The target is a tetratricopeptide repeat-containing protein from Selenomonas ruminantium, or possibly one domain of it: MNDSKEVAAYFNRGVCYMQMKSYTNALNDFNVAITINPKFANGYLYYMRGNTYGILGDFDKAIVDHKKALEINPNFEEARRSLQADYENMKMRG

The starting binder is a nanobody: QVQLVESGGGLVQAGDSLRVSCAGSGFSFSLNTMGWFRQAPGKEREFVASIIFEDLTDYADSVRGRFTISRDNAESMMYLQMNSLKPEDTAVYYCAASKIPLFELRDRSDYDYWGQGTQVTVSS

Folding the sequences together gives this model.
Amino acid sequence: MNDSKEVAAYFNRGVCYMQMKSYTNALNDFNVAITINPKFANGYLYYMRGNTYGILGDFDKAIVDHKKALEINPNFEEARRSLQADYENMKMRG
Amino acid sequence: QVQLVESGGGLVQAGDSLRVSCAGSGFSFSLNTMGWFRQAPGKEREFVASIIFEDLTDYADSVRGRFTISRDNAESMMYLQMNSLKPEDTAVYYCAASKIPLFELRDRSDYDYWGQGTQVTVSS
Repeated sequence: MNDSKEVAAYFNRGVCYMQMKSYTNALNDFNVAITINPKFANGYLYYMRGNTYGILGDFDKAIVDHKKALEINPNFEEARRSLQADYENMKMRG
Repeated sequence: QVQLVESGGGLVQAGDSLRVSCAGSGFSFSLNTMGWFRQAPGKEREFVASIIFEDLTDYADSVRGRFTISRDNAESMMYLQMNSLKPEDTAVYYCAASKIPLFELRDRSDYDYWGQGTQVTVSS
């Protein structure tokens, strides 16, 4: 059994759910993928879950996930920009 | 906008190695599935290899074990190292990118951006 193929399958379906704007289903798939291999794809798994939380307006959880992505991959520029956006969005919620 | 430019093709002998390169601009390699396809004369363009993230790779059966796809994040470059080349590997090689970061994208219709191609010829 190739664990990377199993995690990739959940990741792929999660991304597809994101494209369909089915965000709760995307979260469920990303959660399963993280449980199997939290370091899969060098931080991209947490980046995608953080993006999903951000779309849903849960900026606290988005921040946690984007920080985790940067912890795994300090050079992940897209996660850094998303983290900055999370802070800005949280500030704008008055 | 998005540009993909292949280089490094040429004429080699059977058994030789060759590395082809793809320079990209206008998008982030790290957020896209990148791939190599090839088209021999009179044949349809076929999947060769793909890479997503740092090292999640996929290969056509005909090249597995002989070809290695890789990338250089700092230079926005993707490579295909082709070892143990056979006359059957003769083709125009194309790099391609998909907007959606999915694993195991093997159909050419899954890819949104294409380079112009570089010719690889393997003589017997």

Both chains are numbered sequentially, without an antibody numbering scheme. All structures and outcomes here are computed rather than measured, so real binding may differ.

The site spans the target's helical residues Ser4, Lys5, Ala8, Phe11, Asn12, Val15, Gln19, Tyr44, Leu45, Tyr47 and Glu78, and its loop residues Phe40, Ala41, Asn42, Asn73 and Phe76. At the start, the binder's CDR1 loop meets Tyr44, Tyr47 and Glu78, while CDR2 covers Phe11, the stretch from Phe40 to Asn42, and Tyr44. CDR3 lies along the helix running from Lys5 to Gln19.

Problem: Should I expect I52F to boost binding?

Solution: No, expect essentially no change. In CDR2, the binder's Ile52 has no lasting contact, whereas Phe52 rests against the target's Phe11 and Tyr44. However, the binder's Phe53 leaves Phe11 and its Ser30 loses hydrogen bonding to Tyr44, so gains and losses may cancel. The swap is not kept.

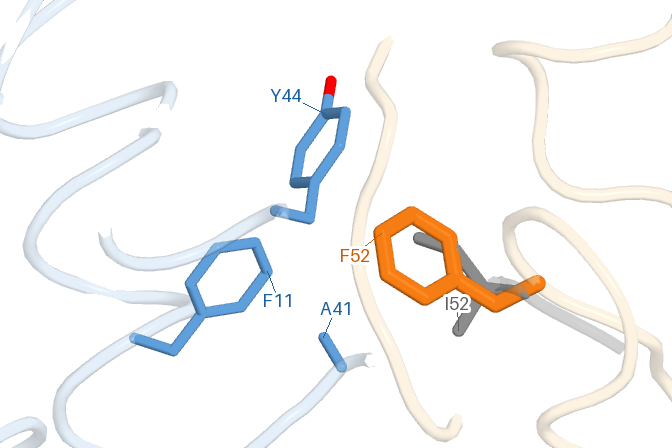
I52F beside the target's Phe11, Ala41 and Tyr44, with the old side chain gray, the new one orange and target residues blue. In every panel, a dashed line is a polar contact in that particular model; some don't hold up in repeat predictions, and the text doesn't count them.

Problem: Would the L102F mutant be a stronger or a weaker candidate for binding the target?

Solution: Weaker, the prediction suggests. The binder's Leu102, in CDR3, lies against the target's Asn12, Val15 and Cys16. With phenylalanine, the model cannot place the binder reliably. A broad, rigid ring may fit this helix surface less well than leucine, which stays.

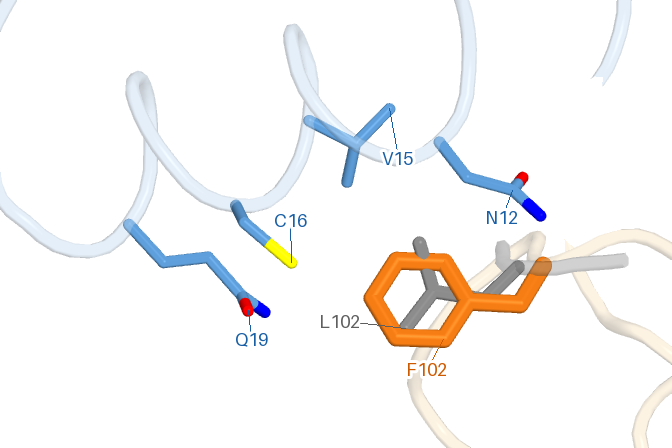
L102F with the target's Asn12, Val15, Cys16 and Gln19.

Problem: What does the pair L56V and E104F do to affinity for the target?

Solution: It raises predicted affinity, making this the best design so far. In CDR2, Val56 keeps leucine's contact with the target's Phe40 and adds Ala41. In CDR3, Glu104 gives up a salt bridge to the target's Lys5, and Phe104 packs against Lys5 and Ala8 instead. The binder's Phe103 also gains contact with Phe11, Asn12 and Phe40. Broader nonpolar packing may outweigh the lost charge pair, though this mutant cannot separate the two swaps.

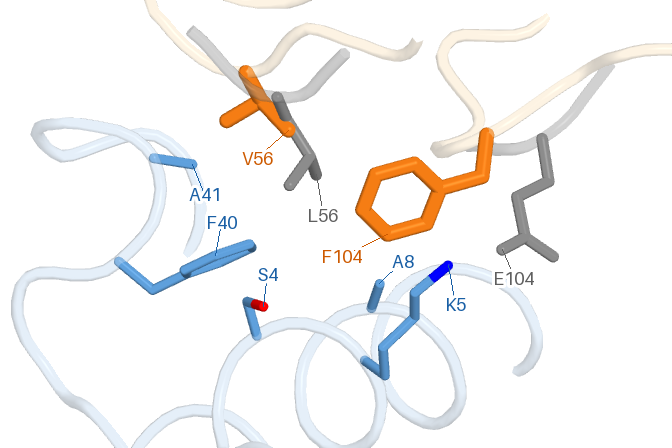
L56V and E104F with the target's Ser4, Lys5, Ala8, Phe40 and Ala41.

Problem: What would you expect L102V together with F103K to do to the strength of binding, if anything?

Solution: Probably weaken it greatly, so neither is kept. The binder's Leu102 touches the target's Asn12 and Val15, while Phe103 nestles among Ala8, Phe11, Asn12, Phe40 and Ala41. The mutant has no dependable modelled position. Valine shortens one side chain and lysine brings charge to a largely nonpolar patch, and either could be responsible.

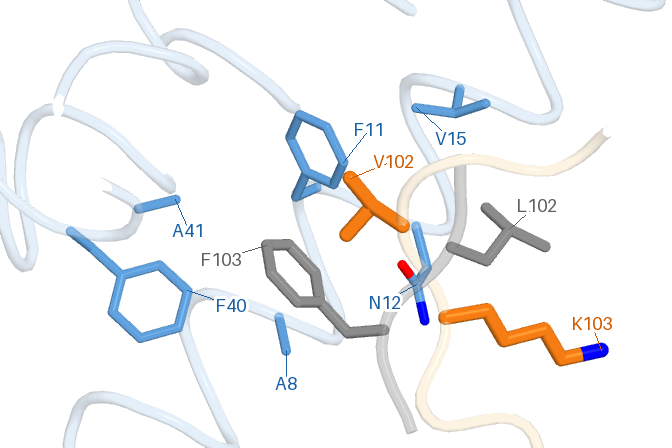
L102V and F103K, laid onto the earlier design's pose, with the target's Ala8, Phe11, Asn12, Val15, Phe40 and Ala41.

Problem: Does F103M weaken or strengthen this binder's grip on the target?

Solution: It strengthens the predicted grip considerably, and this becomes the best design so far. Like the ring it replaces, Met103 packs against the target's Ala8, Phe11 and Phe40 and keeps a backbone hydrogen bond to Asn12. Packing with Asn12 and Ala41 disappears, while the binder's Pro101 reaches Val15. A slim, flexible side chain may let CDR3 settle more comfortably.

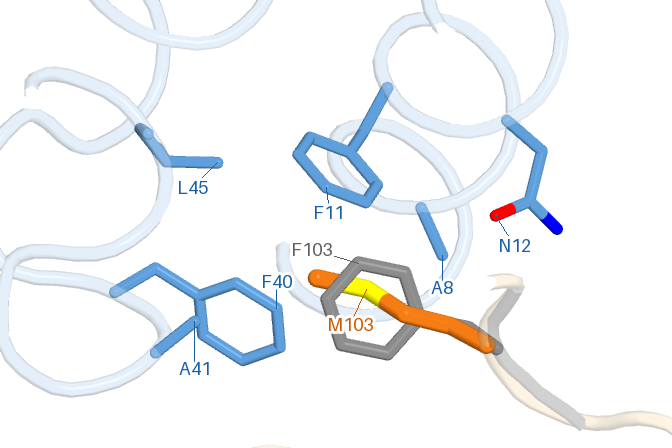
F103M with the target's Ala8, Phe11, Asn12, Phe40, Ala41 and Leu45.

Problem: I'm deciding whether to order L102F, now with Met103 beside it. Does it bind better or worse than the best design so far?

Solution: Much worse, by prediction. Leucine's packing against the target's Asn12 and Val15 again gives way to an uncertain placement of the binder. A slimmer neighbour apparently does not make room for the ring, and Leu102 stays.

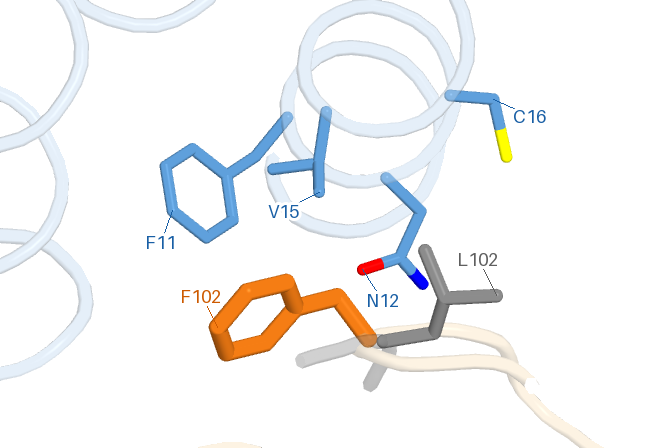
L102F with the target's Phe11, Asn12, Val15 and Cys16.

Problem: Should I expect L102F combined with M103L to boost binding?

Solution: No, expect a steep decline, and both are dropped. These positions ordinarily hold CDR3 against the target's Ala8, Phe11, Asn12, Val15 and Phe40, but this mutant yields no trustworthy arrangement. L102F alone is already that damaging, so little can be learned about leucine at 103.

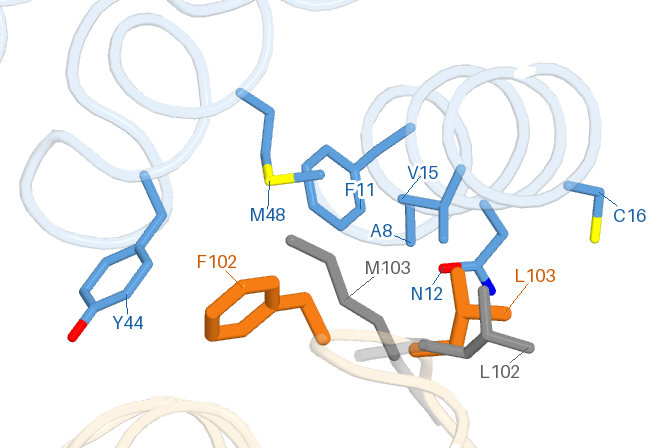
L102F and M103L, laid onto the earlier design's pose, with the target's Ala8, Phe11, Asn12, Val15, Cys16, Tyr44 and Met48.

Problem: Would the mutant with F29W and I52F be a stronger or a weaker candidate?

Solution: Stronger, the model suggests, and both swaps enter the best design so far. Position 29, in CDR1, has no persistent target contact with either side chain. Phe52 adds packing against the target's Phe11 and Tyr44, while the binder's Phe53 trades Phe11 and Ala41 for Asn42 and Phe76. The two rings may share the surface well, but I52F alone is neutral in the starting design, so Trp29 or the intervening swaps could matter too.

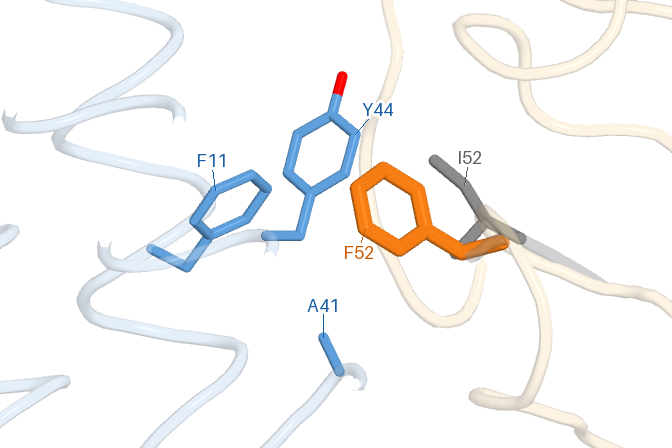
I52F with the target's Phe11, Ala41 and Tyr44.

Problem: What does going back with M103F do to affinity?

Solution: It sharply reduces predicted affinity, so Met103 stays. Phe103 retains methionine's contacts with the target's Ala8, Phe11, Asn12 and Phe40 and adds Ala41 and Leu45, yet the binder's Phe52 loses Phe11. The ring may crowd the interface. As in the earlier comparison at this position, touching more residues need not mean fitting better.

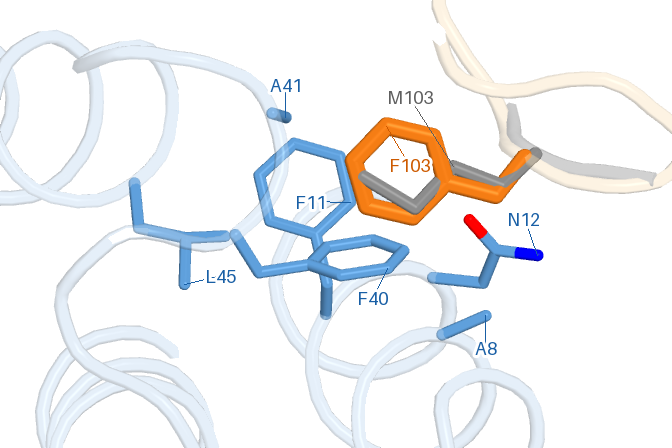
M103F with the target's Ala8, Phe11, Asn12, Phe40, Ala41 and Leu45.

Problem: What would you expect S30L to do to the strength of binding, if anything?

Solution: Probably nothing much, and it is not carried forward. In CDR1, Ser30 forms a hydrogen bond with the target's Glu78, whereas Leu30 simply leans on that residue. Either the hydrogen bond contributes little or the packing makes up for it.

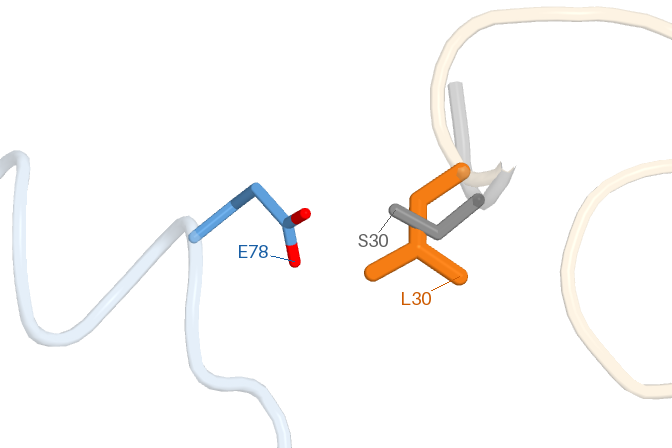
S30L with the target's Glu78.

Problem: Does F53G weaken or strengthen the grip on the target?

Solution: It weakens the modelled grip, so Phe53 stays. That CDR2 ring covers the target's Asn42, Tyr44 and Phe76, while glycine only grazes Tyr44. The binder's Glu54 also loses its hydrogen bond to Asn73, although Ser30 gains a backbone bond to Tyr44. Removing the side chain probably leaves the aromatic patch uncovered and loosens the loop.

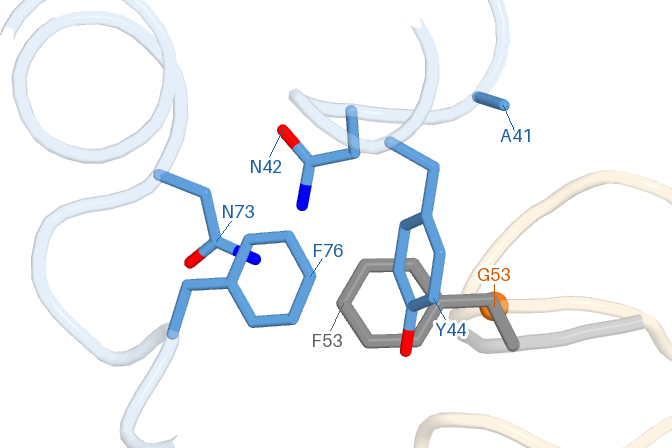
F53G with the target's Ala41, Asn42, Tyr44, Asn73 and Phe76.

Problem: I'm considering ordering F104E. Does it bind better or worse than the best design so far?

Solution: Worse, with binding expected to drop, so Phe104 stays. The ring lies against the target's Lys5 and Ala8. Glutamate touches only Ala8, and its original salt bridge does not return. Lysine's hydrocarbon stem can support a ring, which appears more useful here than an opposite charge nearby.

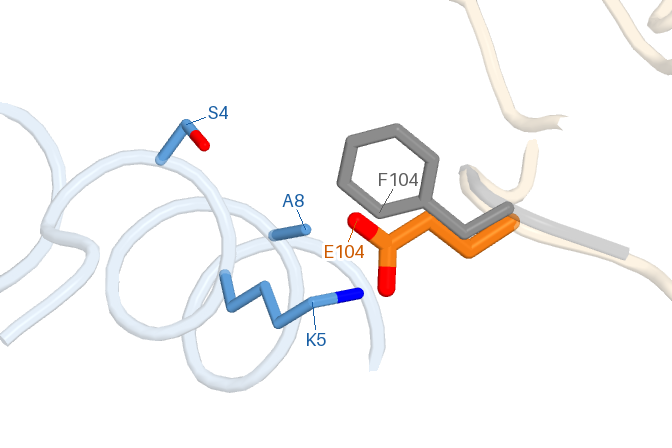
F104E with the target's Ser4, Lys5 and Ala8.

Problem: Should I expect F53P with F104Y to boost binding?

Solution: No, expect a large decline, and neither is kept. Pro53 holds on to the target's Tyr44 but loses Asn42 and Phe76, while Tyr104 keeps Ala8 but loses Lys5. The binder's Ile100 reaches Gln19, apparently without compensating. Proline's small size and constrained backbone, tyrosine's added hydroxyl, or both could account for the result.

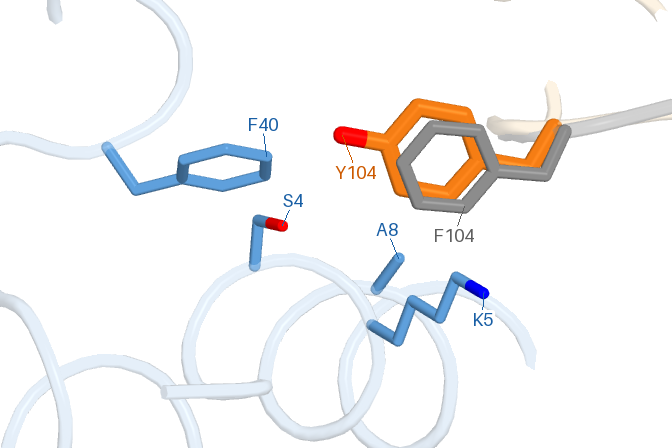
F104Y with the target's Ser4, Lys5, Ala8 and Phe40.

Problem: Would the mutant with F52L and D55T be a stronger or a weaker candidate?

Solution: Weaker, by the model's estimate, so both CDR2 swaps are set aside. Leu52 fails to maintain the ring's contacts with the target's Phe11 and Tyr44. The binder's Phe53 returns to Phe11, leaving Asn42 and Phe76, and Glu54 loses its bond to Asn73. Position 55 only brushes Ala41 and Asn42 as either residue. The missing ring is thus the likelier cause, though it is not tested alone.

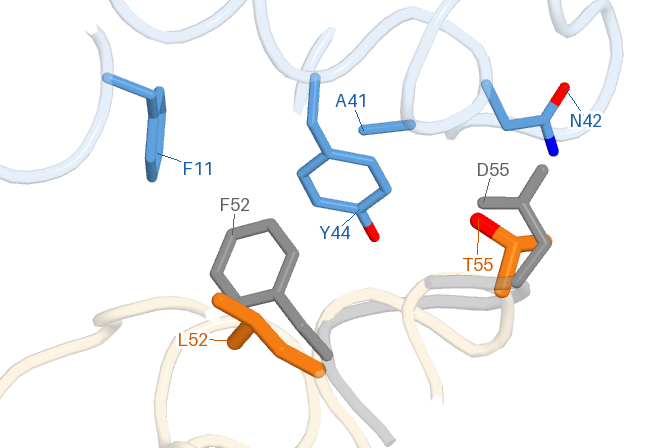
F52L and D55T with the target's Phe11, Ala41, Asn42 and Tyr44.

Problem: What does M103Y do to affinity?

Solution: It greatly reduces computed affinity, and methionine stays. Met103 fits among the target's Ala8, Phe11 and Phe40, but with tyrosine the model finds no convincing way to seat the binder. Phenylalanine already seems too bulky here, and a hydroxyl adds both size and polarity.

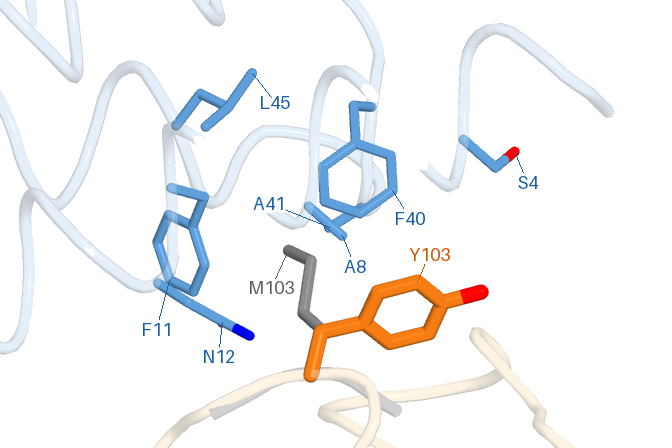
M103Y with the target's Ser4, Ala8, Phe11, Asn12, Phe40, Ala41 and Leu45.

Problem: What would you expect D55Y together with F104R to do to the strength of binding, if anything?

Solution: Probably weaken it severely, so neither is adopted. The binder's Asp55 skims the target's Ala41 and Asn42, and Phe104 rests on Lys5 and Ala8. The mutant's placement is too uncertain to read contacts from. Arginine might be repelled by Lys5, or tyrosine might crowd the target's loop, and this pairing cannot distinguish the two.

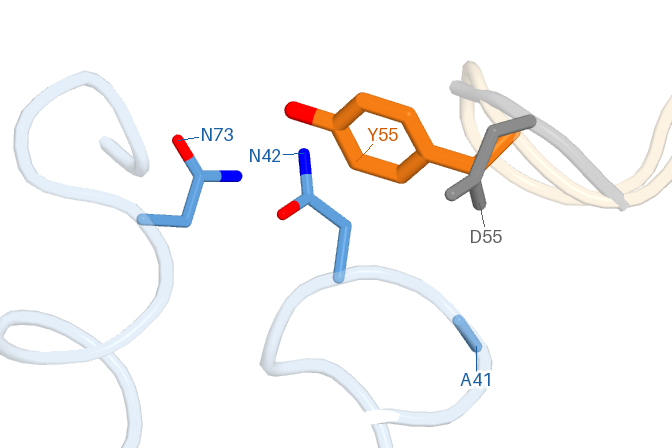
D55Y, laid onto the earlier design's pose, with the target's Ala41, Asn42 and Asn73.

The best design overall carries F29W, I52F, L56V, F103M and E104F, has a confidently modelled interface, and is predicted to bind far better than the start: QVQLVESGGGLVQAGDSLRVSCAGSGFSWSLNTMGWFRQAPGKEREFVASIFFEDVTDYADSVRGRFTISRDNAESMMYLQMNSLKPEDTAVYYCAASKIPLMFLRDRSDYDYWGQGTQVTVSS

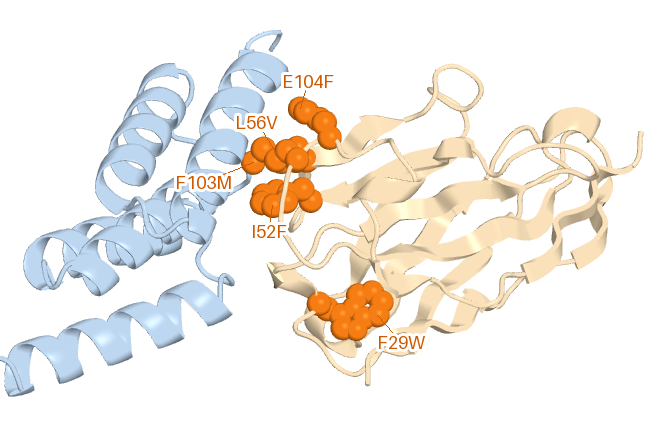
The whole final complex, with the target pale blue, the binder pale orange and side chains that differ from the start as orange spheres.

The predictions favor a binder that covers this site with well-sized nonpolar side chains. In CDR3, they favor leucine at 102 against the target's Asn12 and Val15, flexible methionine at 103 among Ala8, Phe11 and Phe40, and phenylalanine at 104 over Lys5 and Ala8. In CDR2, they favor phenylalanines at 52 and 53, spanning the target's Phe11, Asn42, Tyr44 and Phe76, with the binder's Glu54 hydrogen bonding to Asn42 and Asn73. Val56 and Trp29 accompany improvements but are never tested alone, and position 30 accepts serine or leucine.

The predictions argue against phenylalanine at 102, phenylalanine or tyrosine at 103, glycine at 53 and glutamate at 104. Positive charge at 103 or 104, proline at 53 and leucine at 52 also look unpromising, although each is seen only alongside another swap.